Researcher: The site on the gliding motility lipoprotein GldH from Mucilaginibacter mixes greasy side chains with lysines and arginines across its strands and loops. How can a minibinder cover the hydrophobic parts while accommodating those charges?

The target sequence is: MARIKLFWVSVVAMAALQACSDPSQVFDNNTEIANHNWSYVNRVKYDVDIADNSIPYNLYFNVRVTGNYRYSNLFALVKMTSPGKKTLVTRYEFKLAKPDGEWLGSGTGNLYSYQILIRKNFKFPAAGKWHFELEQNMRDNPLHDVSDAGLRIEKAK

The starting binder is: MEFILWDPDLAALEAELKELIANEIANDPNVEFEILEAGYTPDPASLGVDSDAPGYYYVILRRRKK

Predicted structure:
Amino acid sequence: MARIKLFWVSVVAMAALQACSDPSQVFDNNTEIANHNWSYVNRVKYDVDIADNSIPYNLYFNVRVTGNYRYSNLFALVKMTSPGKKTLVTRYEFKLAKPDGEWLGSGTGNLYSYQILIRKNFKFPAAGKWHFELEQNMRDNPLHDVSDAGLRIEKAK
Amino acid sequence: MEFILWDPDLAALEAELKELIANEIANDPNVEFEILEAGYTPDPASLGVDSDAPGYYYVILRRRKK
Repeated sequence: MARIKLFWVSVVAMAALQACSDPSQVFDNNTEIANHNWSYVNRVKYDVDIADNSIPYNLYFNVRVTGNYRYSNLFALVKMTSPGKKTLVTRYEFKLAKPDGEWLGSGTGNLYSYQILIRKNFKFPAAGKWHFELEQNMRDNPLHDVSDAGLRIEKAK
Repeated sequence: MEFILWDPDLAALEAELKELIANEIANDPNVEFEILEAGYTPDPASLGVDSDAPGYYYVILRRRKK
């Protein structure tokens, strides 16, 4: 329990450094999935500070899969909990390959990377600390051959 | 994409649903909605959500571009 929370603290610190180098970026992080086997009880978790809820944001789901990933798609839950403790759960289907097996992601070697828009021009109903949890929602558990899952949030123009 | 909403109080769920739809239309007026499923479950873990109550009313709502 505590060791997992310590990893998340380190991830938040790295995201803050990246925000200084890109003024539109609020958060962009990826979490390595141990042994590339993503259990649905092992949710990827982030706390993100939203300072200005009067402007729109773009939200992205990040994922990397190996070339051995068995499916052309990935279902995931994105759980957003407001500072007021209301949770919104949204289920997405991400297309990772064409029907003929051609990968749609960016690849170098045996990894295929995706940064997939999930919300465009989204306005947060409250400023403050927002909690995100990312959970695989496939029939398989653990879901094999997932290297990383993550989240990007940027100011929309 | 699909929203999953739940509440032990049906009236609160209906209010949350209306608020969600209004907020989504305010963000993008070119979307439409379909209720895929609605009901009551004694085990909200079957919806992929954590639970502190013995049962919940729920709605699964699809949003898509027109």

Modeller: Every structure and outcome here comes from computing and comparing predicted interfaces, with nothing measured. At the start, the binder's first strand pairs with a target strand, with backbone hydrogen bonds from Glu2 to target Arg91 and from Ile4 to target Val89. Binder Met1 lies against target Thr90, Tyr92 and Arg119, while binder Phe3 and, from the helix, Leu20 meet target Leu88. Binder Glu2, Glu19 and Glu24 form salt bridges with target Arg91, Lys86 and Arg119, respectively.

Researcher: The first round changes binder Ile4 to Leu, Asn27 to Lys and Val49 to Asp. What happens?

Modeller: These mutations are predicted to weaken binding, so the start remains the running best. The binder adopts a different pose, in which Leu4 leaves target Val89 for Leu88, Phe122 and Pro125, giving up its backbone pairing. Binder positions 27 and 49 lose their faint contacts.

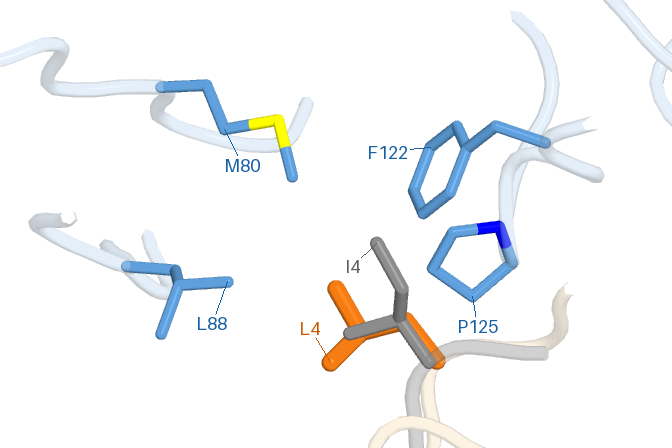
Ile4 to Leu near target Leu88, Phe122 and Pro125, with the old binder superimposed on the new pose, the old side chain gray, the new one orange and target residues blue. In every panel, a dashed line is a polar contact in that particular model; the description keeps to bonds found in a majority of the models.

Researcher: What about Glu2 to Gln, Glu19 to Ala, Glu24 to Lys and Val49 to Leu?

Modeller: That is a large predicted loss. No reliable pose emerges, but the mutations remove the acidic partners of target Arg91, Lys86 and Arg119, and binder Lys24 could repel that last arginine. Lost charge pairing is a plausible cause.

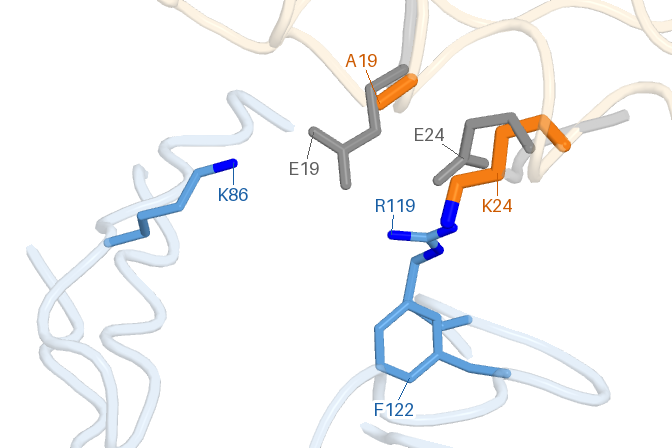
Glu24 to Lys and Glu19 to Ala, overlaid on the earlier pose, with target Lys86, Arg119 and Phe122.

Researcher: And Glu2 to Asp, Phe3 to Tyr and Gly48 to His?

Modeller: The combination is expected to reduce affinity. Binder Asp2 keeps the backbone bond to target Arg91 but loses the salt bridge, perhaps because it is shorter. Binder Tyr3 gains a hydrogen bond to target Arg119, and His48, in a binder loop, meets target Leu77, yet these additions apparently do not compensate.

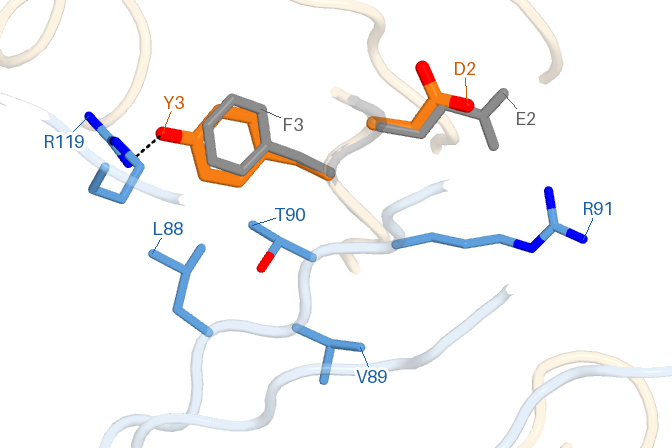
Phe3 to Tyr and Glu2 to Asp, with target Leu88, Thr90, Arg91 and Arg119.

Researcher: How do Ile4 to Leu, Leu20 to Asn and Asp50 to Glu fare?

Modeller: They are predicted to destabilize the complex severely, leaving the binder's placement uncertain. Leucine branches differently from isoleucine and may fit target Val89 less well, while polar asparagine is an unlikely partner for target Leu88. Binder Asp50 only grazes target Arg43 beforehand.

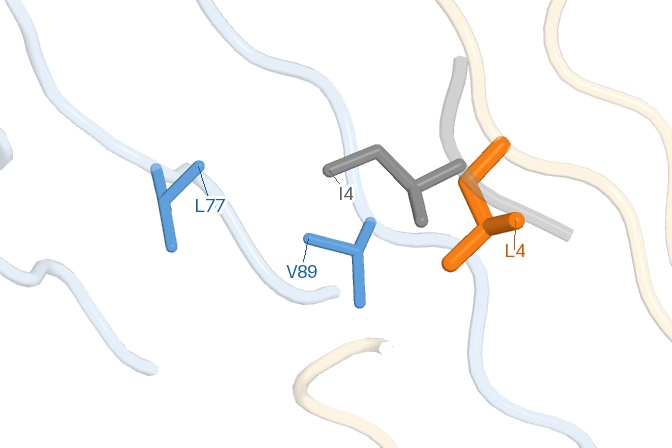
Ile4 to Leu, with target Leu77 and Val89.

Researcher: What does Leu20 to Ile do alone?

Modeller: Predicted binding is essentially unchanged, and the start stays the running best. Binder Ile20 only brushes target Leu88, binder Met1 loses target Thr90, and binder Glu19 loses its bridge to target Lys86. Those contacts seem to allow some give.

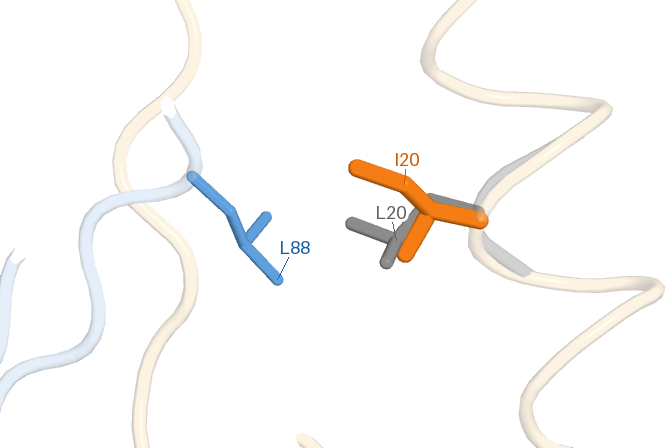
Leu20 to Ile, with target Leu88.

Researcher: Next come Leu17 to Lys, Asn23 to Phe and Ala38 to Ser.

Modeller: This round is predicted to strengthen binding, and all three mutations enter the running best. On the binder helix, Asn23 has no lasting contact, whereas Phe23 rests against target Phe122 and Pro125. An aromatic ring suits that hydrophobic loop patch and is the likeliest contributor, since the other two positions stay off the target, though it is not tested alone.

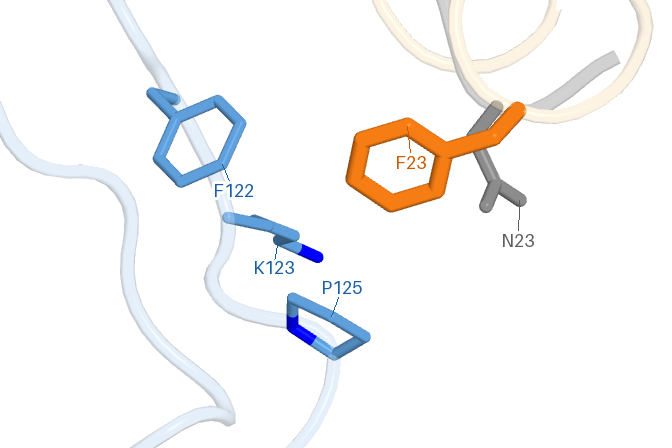
Asn23 to Phe, with target Phe122, Lys123 and Pro125.

Researcher: From there, what of Glu2 to Arg, Ile4 to Phe, Leu5 to Phe and Leu20 to Tyr?

Modeller: They are expected to reduce affinity sharply and are discarded. Without a dependable pose, I can only infer that binder Arg2 repels target Arg91, and that the added rings crowd target Leu88 and Val89.

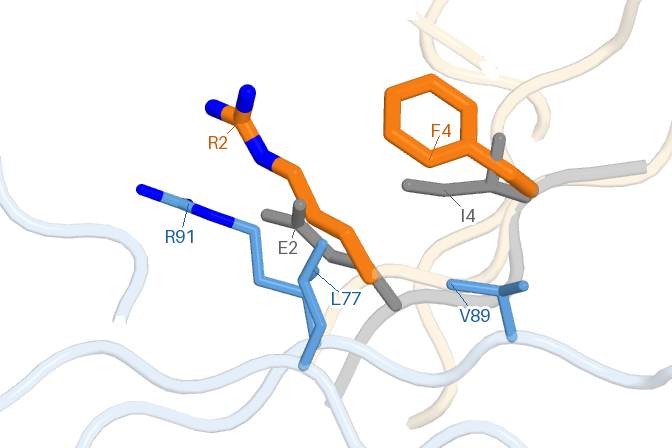
Glu2 to Arg and Ile4 to Phe, overlaid on the earlier pose, with target Leu77, Val89 and Arg91.

Researcher: And Glu24 to Tyr by itself?

Modeller: This single mutation is predicted to diminish binding greatly. Binder Glu24 forms a salt bridge from the helix to target Arg119, and with tyrosine there is no convincing docked arrangement. The lost charge probably matters, although the ring's bulk may contribute.

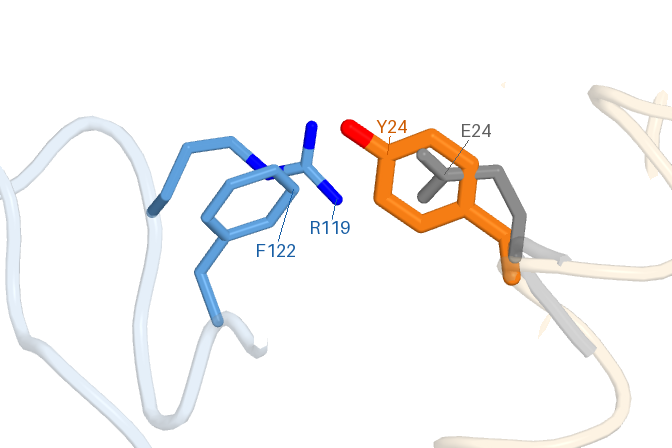
Glu24 to Tyr, overlaid on the earlier pose, with target Arg119 and Phe122.

Researcher: What follows from Glu2 to Asp, Ile4 to Val and Glu16 to Arg?

Modeller: A steep predicted loss follows, with no trustworthy pose. The shorter strand residues may reach target Arg91 and Val89 poorly. Binder Glu16 lies against target Lys86, so arginine there could also bring positive charges together.

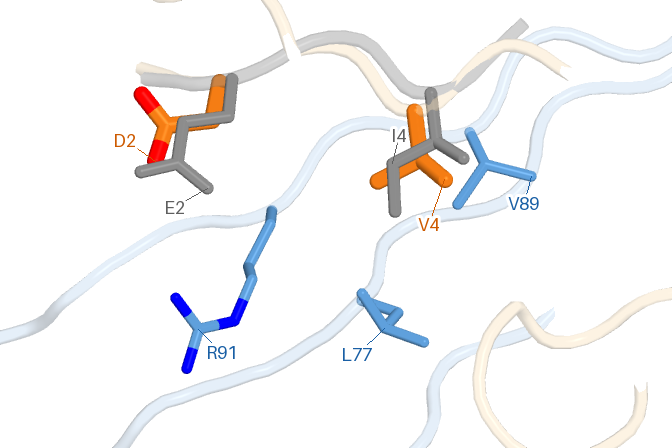
Glu2 to Asp and Ile4 to Val, with target Leu77, Val89 and Arg91.

Researcher: How about Glu2 to Asn, Ile4 to Phe and Asp50 to Ile?

Modeller: These are predicted to weaken binding substantially, and the new contacts are unresolved. In the running best, binder Glu2 and Asp50 form salt bridges with target Arg91 and Arg43. Neutral replacements cannot keep those, and phenylalanine may be too large beside target Val89.

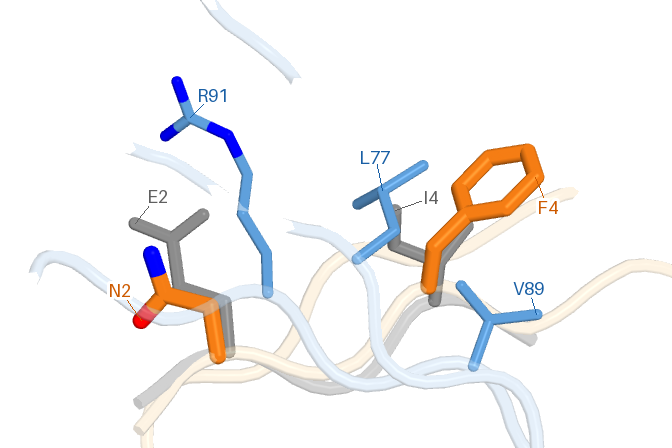
Ile4 to Phe and Glu2 to Asn, overlaid on the earlier pose, with target Leu77, Val89 and Arg91.

Researcher: And Glu2 to Leu, Ile4 to Tyr, Leu20 to Ile and Asp50 to Ser?

Modeller: The set is predicted to destabilize the complex greatly, with no clear placement. The same acids disappear, and a ring again replaces binder Ile4. Since Leu20 to Ile makes little difference in the starting design, the other mutations are the stronger suspects.

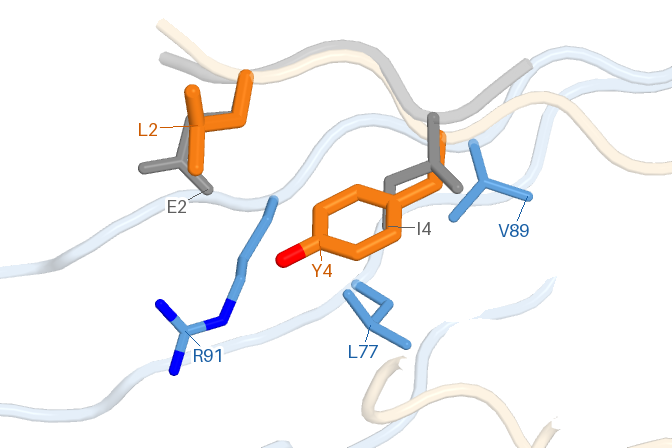
Ile4 to Tyr and Glu2 to Leu, with target Leu77, Val89 and Arg91.

Researcher: What does Asn27 to Gln do?

Modeller: It is expected to enhance affinity and joins the running best. Binder Asn27 only skims target Asn121 and Lys123. Glutamine settles against target Phe122 and Lys123 and hydrogen bonds to the latter's backbone, suggesting that an extra methylene brings the amide within reach.

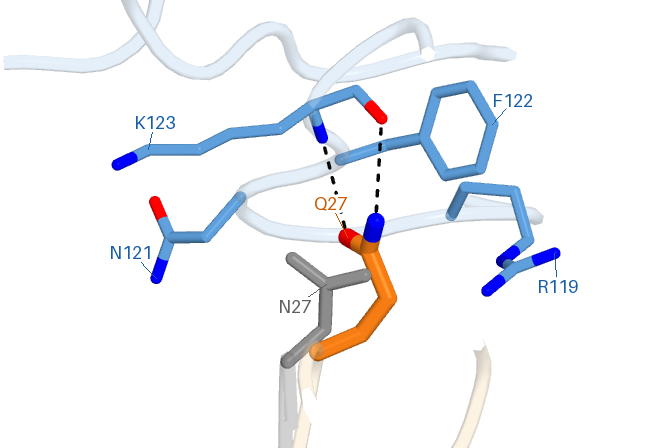
Asn27 to Gln, with target Asn121, Phe122 and Lys123.

Researcher: Then Ile4 to Tyr, Gln27 to His and Arg63 to Lys?

Modeller: The predicted loss is large. Binder His27 trades the bond to target Lys123 for backbone bonds to target Lys120 and Asn121. Binder Tyr4 keeps its strand pairing and also touches target Arg91, while binder Lys63 leaves a positive charge near target Arg119. The shifted loop contact may be costly, but the contacts do not fully explain so large a drop.

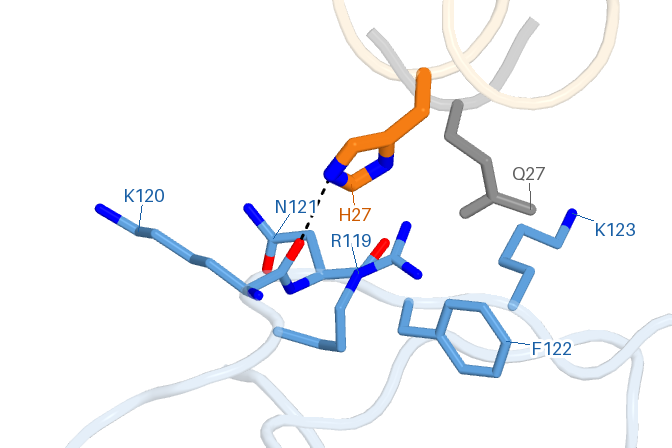
Gln27 to His, with target Lys120, Asn121, Phe122 and Lys123.

Researcher: What about Phe3 to Met, Leu5 to Phe and Phe23 to Trp?

Modeller: They are predicted to diminish binding severely, and no pose is credible. Binder Phe3 sits against target Leu88 and Thr90, where flexible methionine may pack less well. Tryptophan may be too bulky for target Phe122 and Pro125. Binder Leu5 has no persistent contact, so its role is unclear.

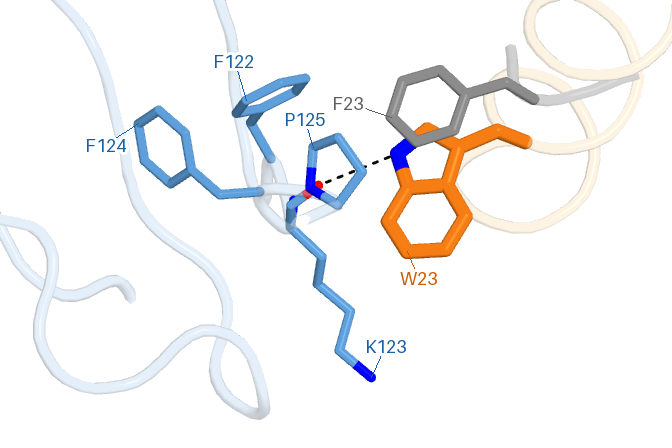
Phe23 to Trp, with target Phe122, Lys123, Phe124 and Pro125.

Researcher: Next are Trp6 to Tyr, Pro8 to Val, Ser51 to Ala and Lys65 to Pro.

Modeller: Together they are predicted to stabilize the complex, and all four are carried forward. The contacts do not explain why. Binder Tyr6 touches target Val89 less than tryptophan does, the other positions make no sustained contact, and binder Asp50 now approaches the similarly charged target Glu133.

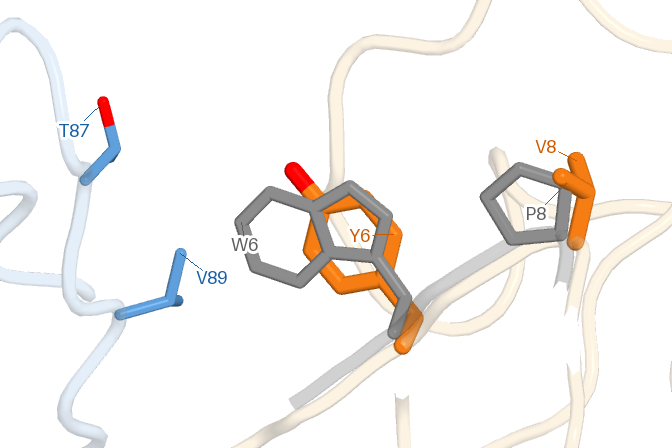
Trp6 to Tyr and Pro8 to Val, with target Thr87 and Val89.

Researcher: And Phe23 to Tyr, Val49 to Leu and Arg63 to Met?

Modeller: This round is predicted to boost binding and becomes the running best. Binder Tyr23 keeps target Pro125 and exchanges packing against target Phe122 for a hydrogen bond to the target Lys123 backbone. Binder Met63 removes a positive charge beside target Arg119, plausibly easing repulsion. Binder Leu49 only grazes target Val89, while neighboring Asp50 gains a salt bridge to target Lys79. No single mutation can be given the credit.

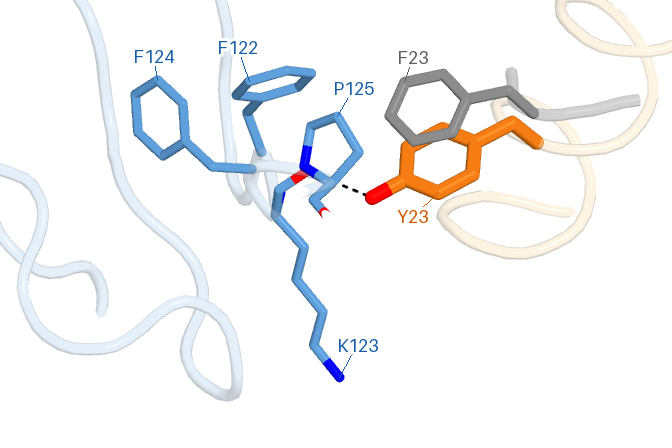
Phe23 to Tyr, with target Phe122, Lys123, Phe124 and Pro125.

Researcher: Which design is best overall?

Modeller: That one, with a large predicted gain over the start. It carries Tyr6, Val8, Lys17, Tyr23, Gln27, Ser38, Leu49, Ala51, Met63 and Pro65, and its interface is modelled with confidence.

Its sequence is: MEFILYDVDLAALEAEKKELIAYEIAQDPNVEFEILESGYTPDPASLGLDADAPGYYYVILRMRPK

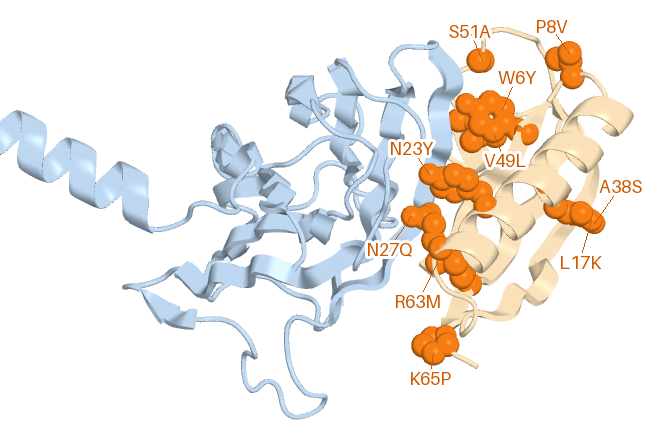
The whole final complex, with the target pale blue, the binder pale orange and side chains that differ from the start as orange spheres.

Researcher: So what does this target want from a binder?

Modeller: The predictions favor a binder strand paired with target Val89 and Arg91, carrying hydrophobic Met1 and Phe3, glutamate at position 2 and isoleucine at 4. Every round replacing Glu2 or Ile4 is a predicted loss, although neither is changed alone.

On the binder helix, they favor phenylalanine or tyrosine at 23 against target Pro125, glutamate at 24 for target Arg119, and glutamine at 27 to reach the target Lys123 backbone. The last two have the support of single mutations. In the binder loop, the Gly48 backbone bonds to target Lys79, and acidic Asp50 pairs with target Arg43 and Lys79. Neutral methionine at binder position 63 appears to suit the nearby arginine.

The predictions argue against removing the acids that meet the target's arginines and, more tentatively, against placing positive charges opposite its basic residues, an aromatic ring at binder position 4 or tryptophan at 23.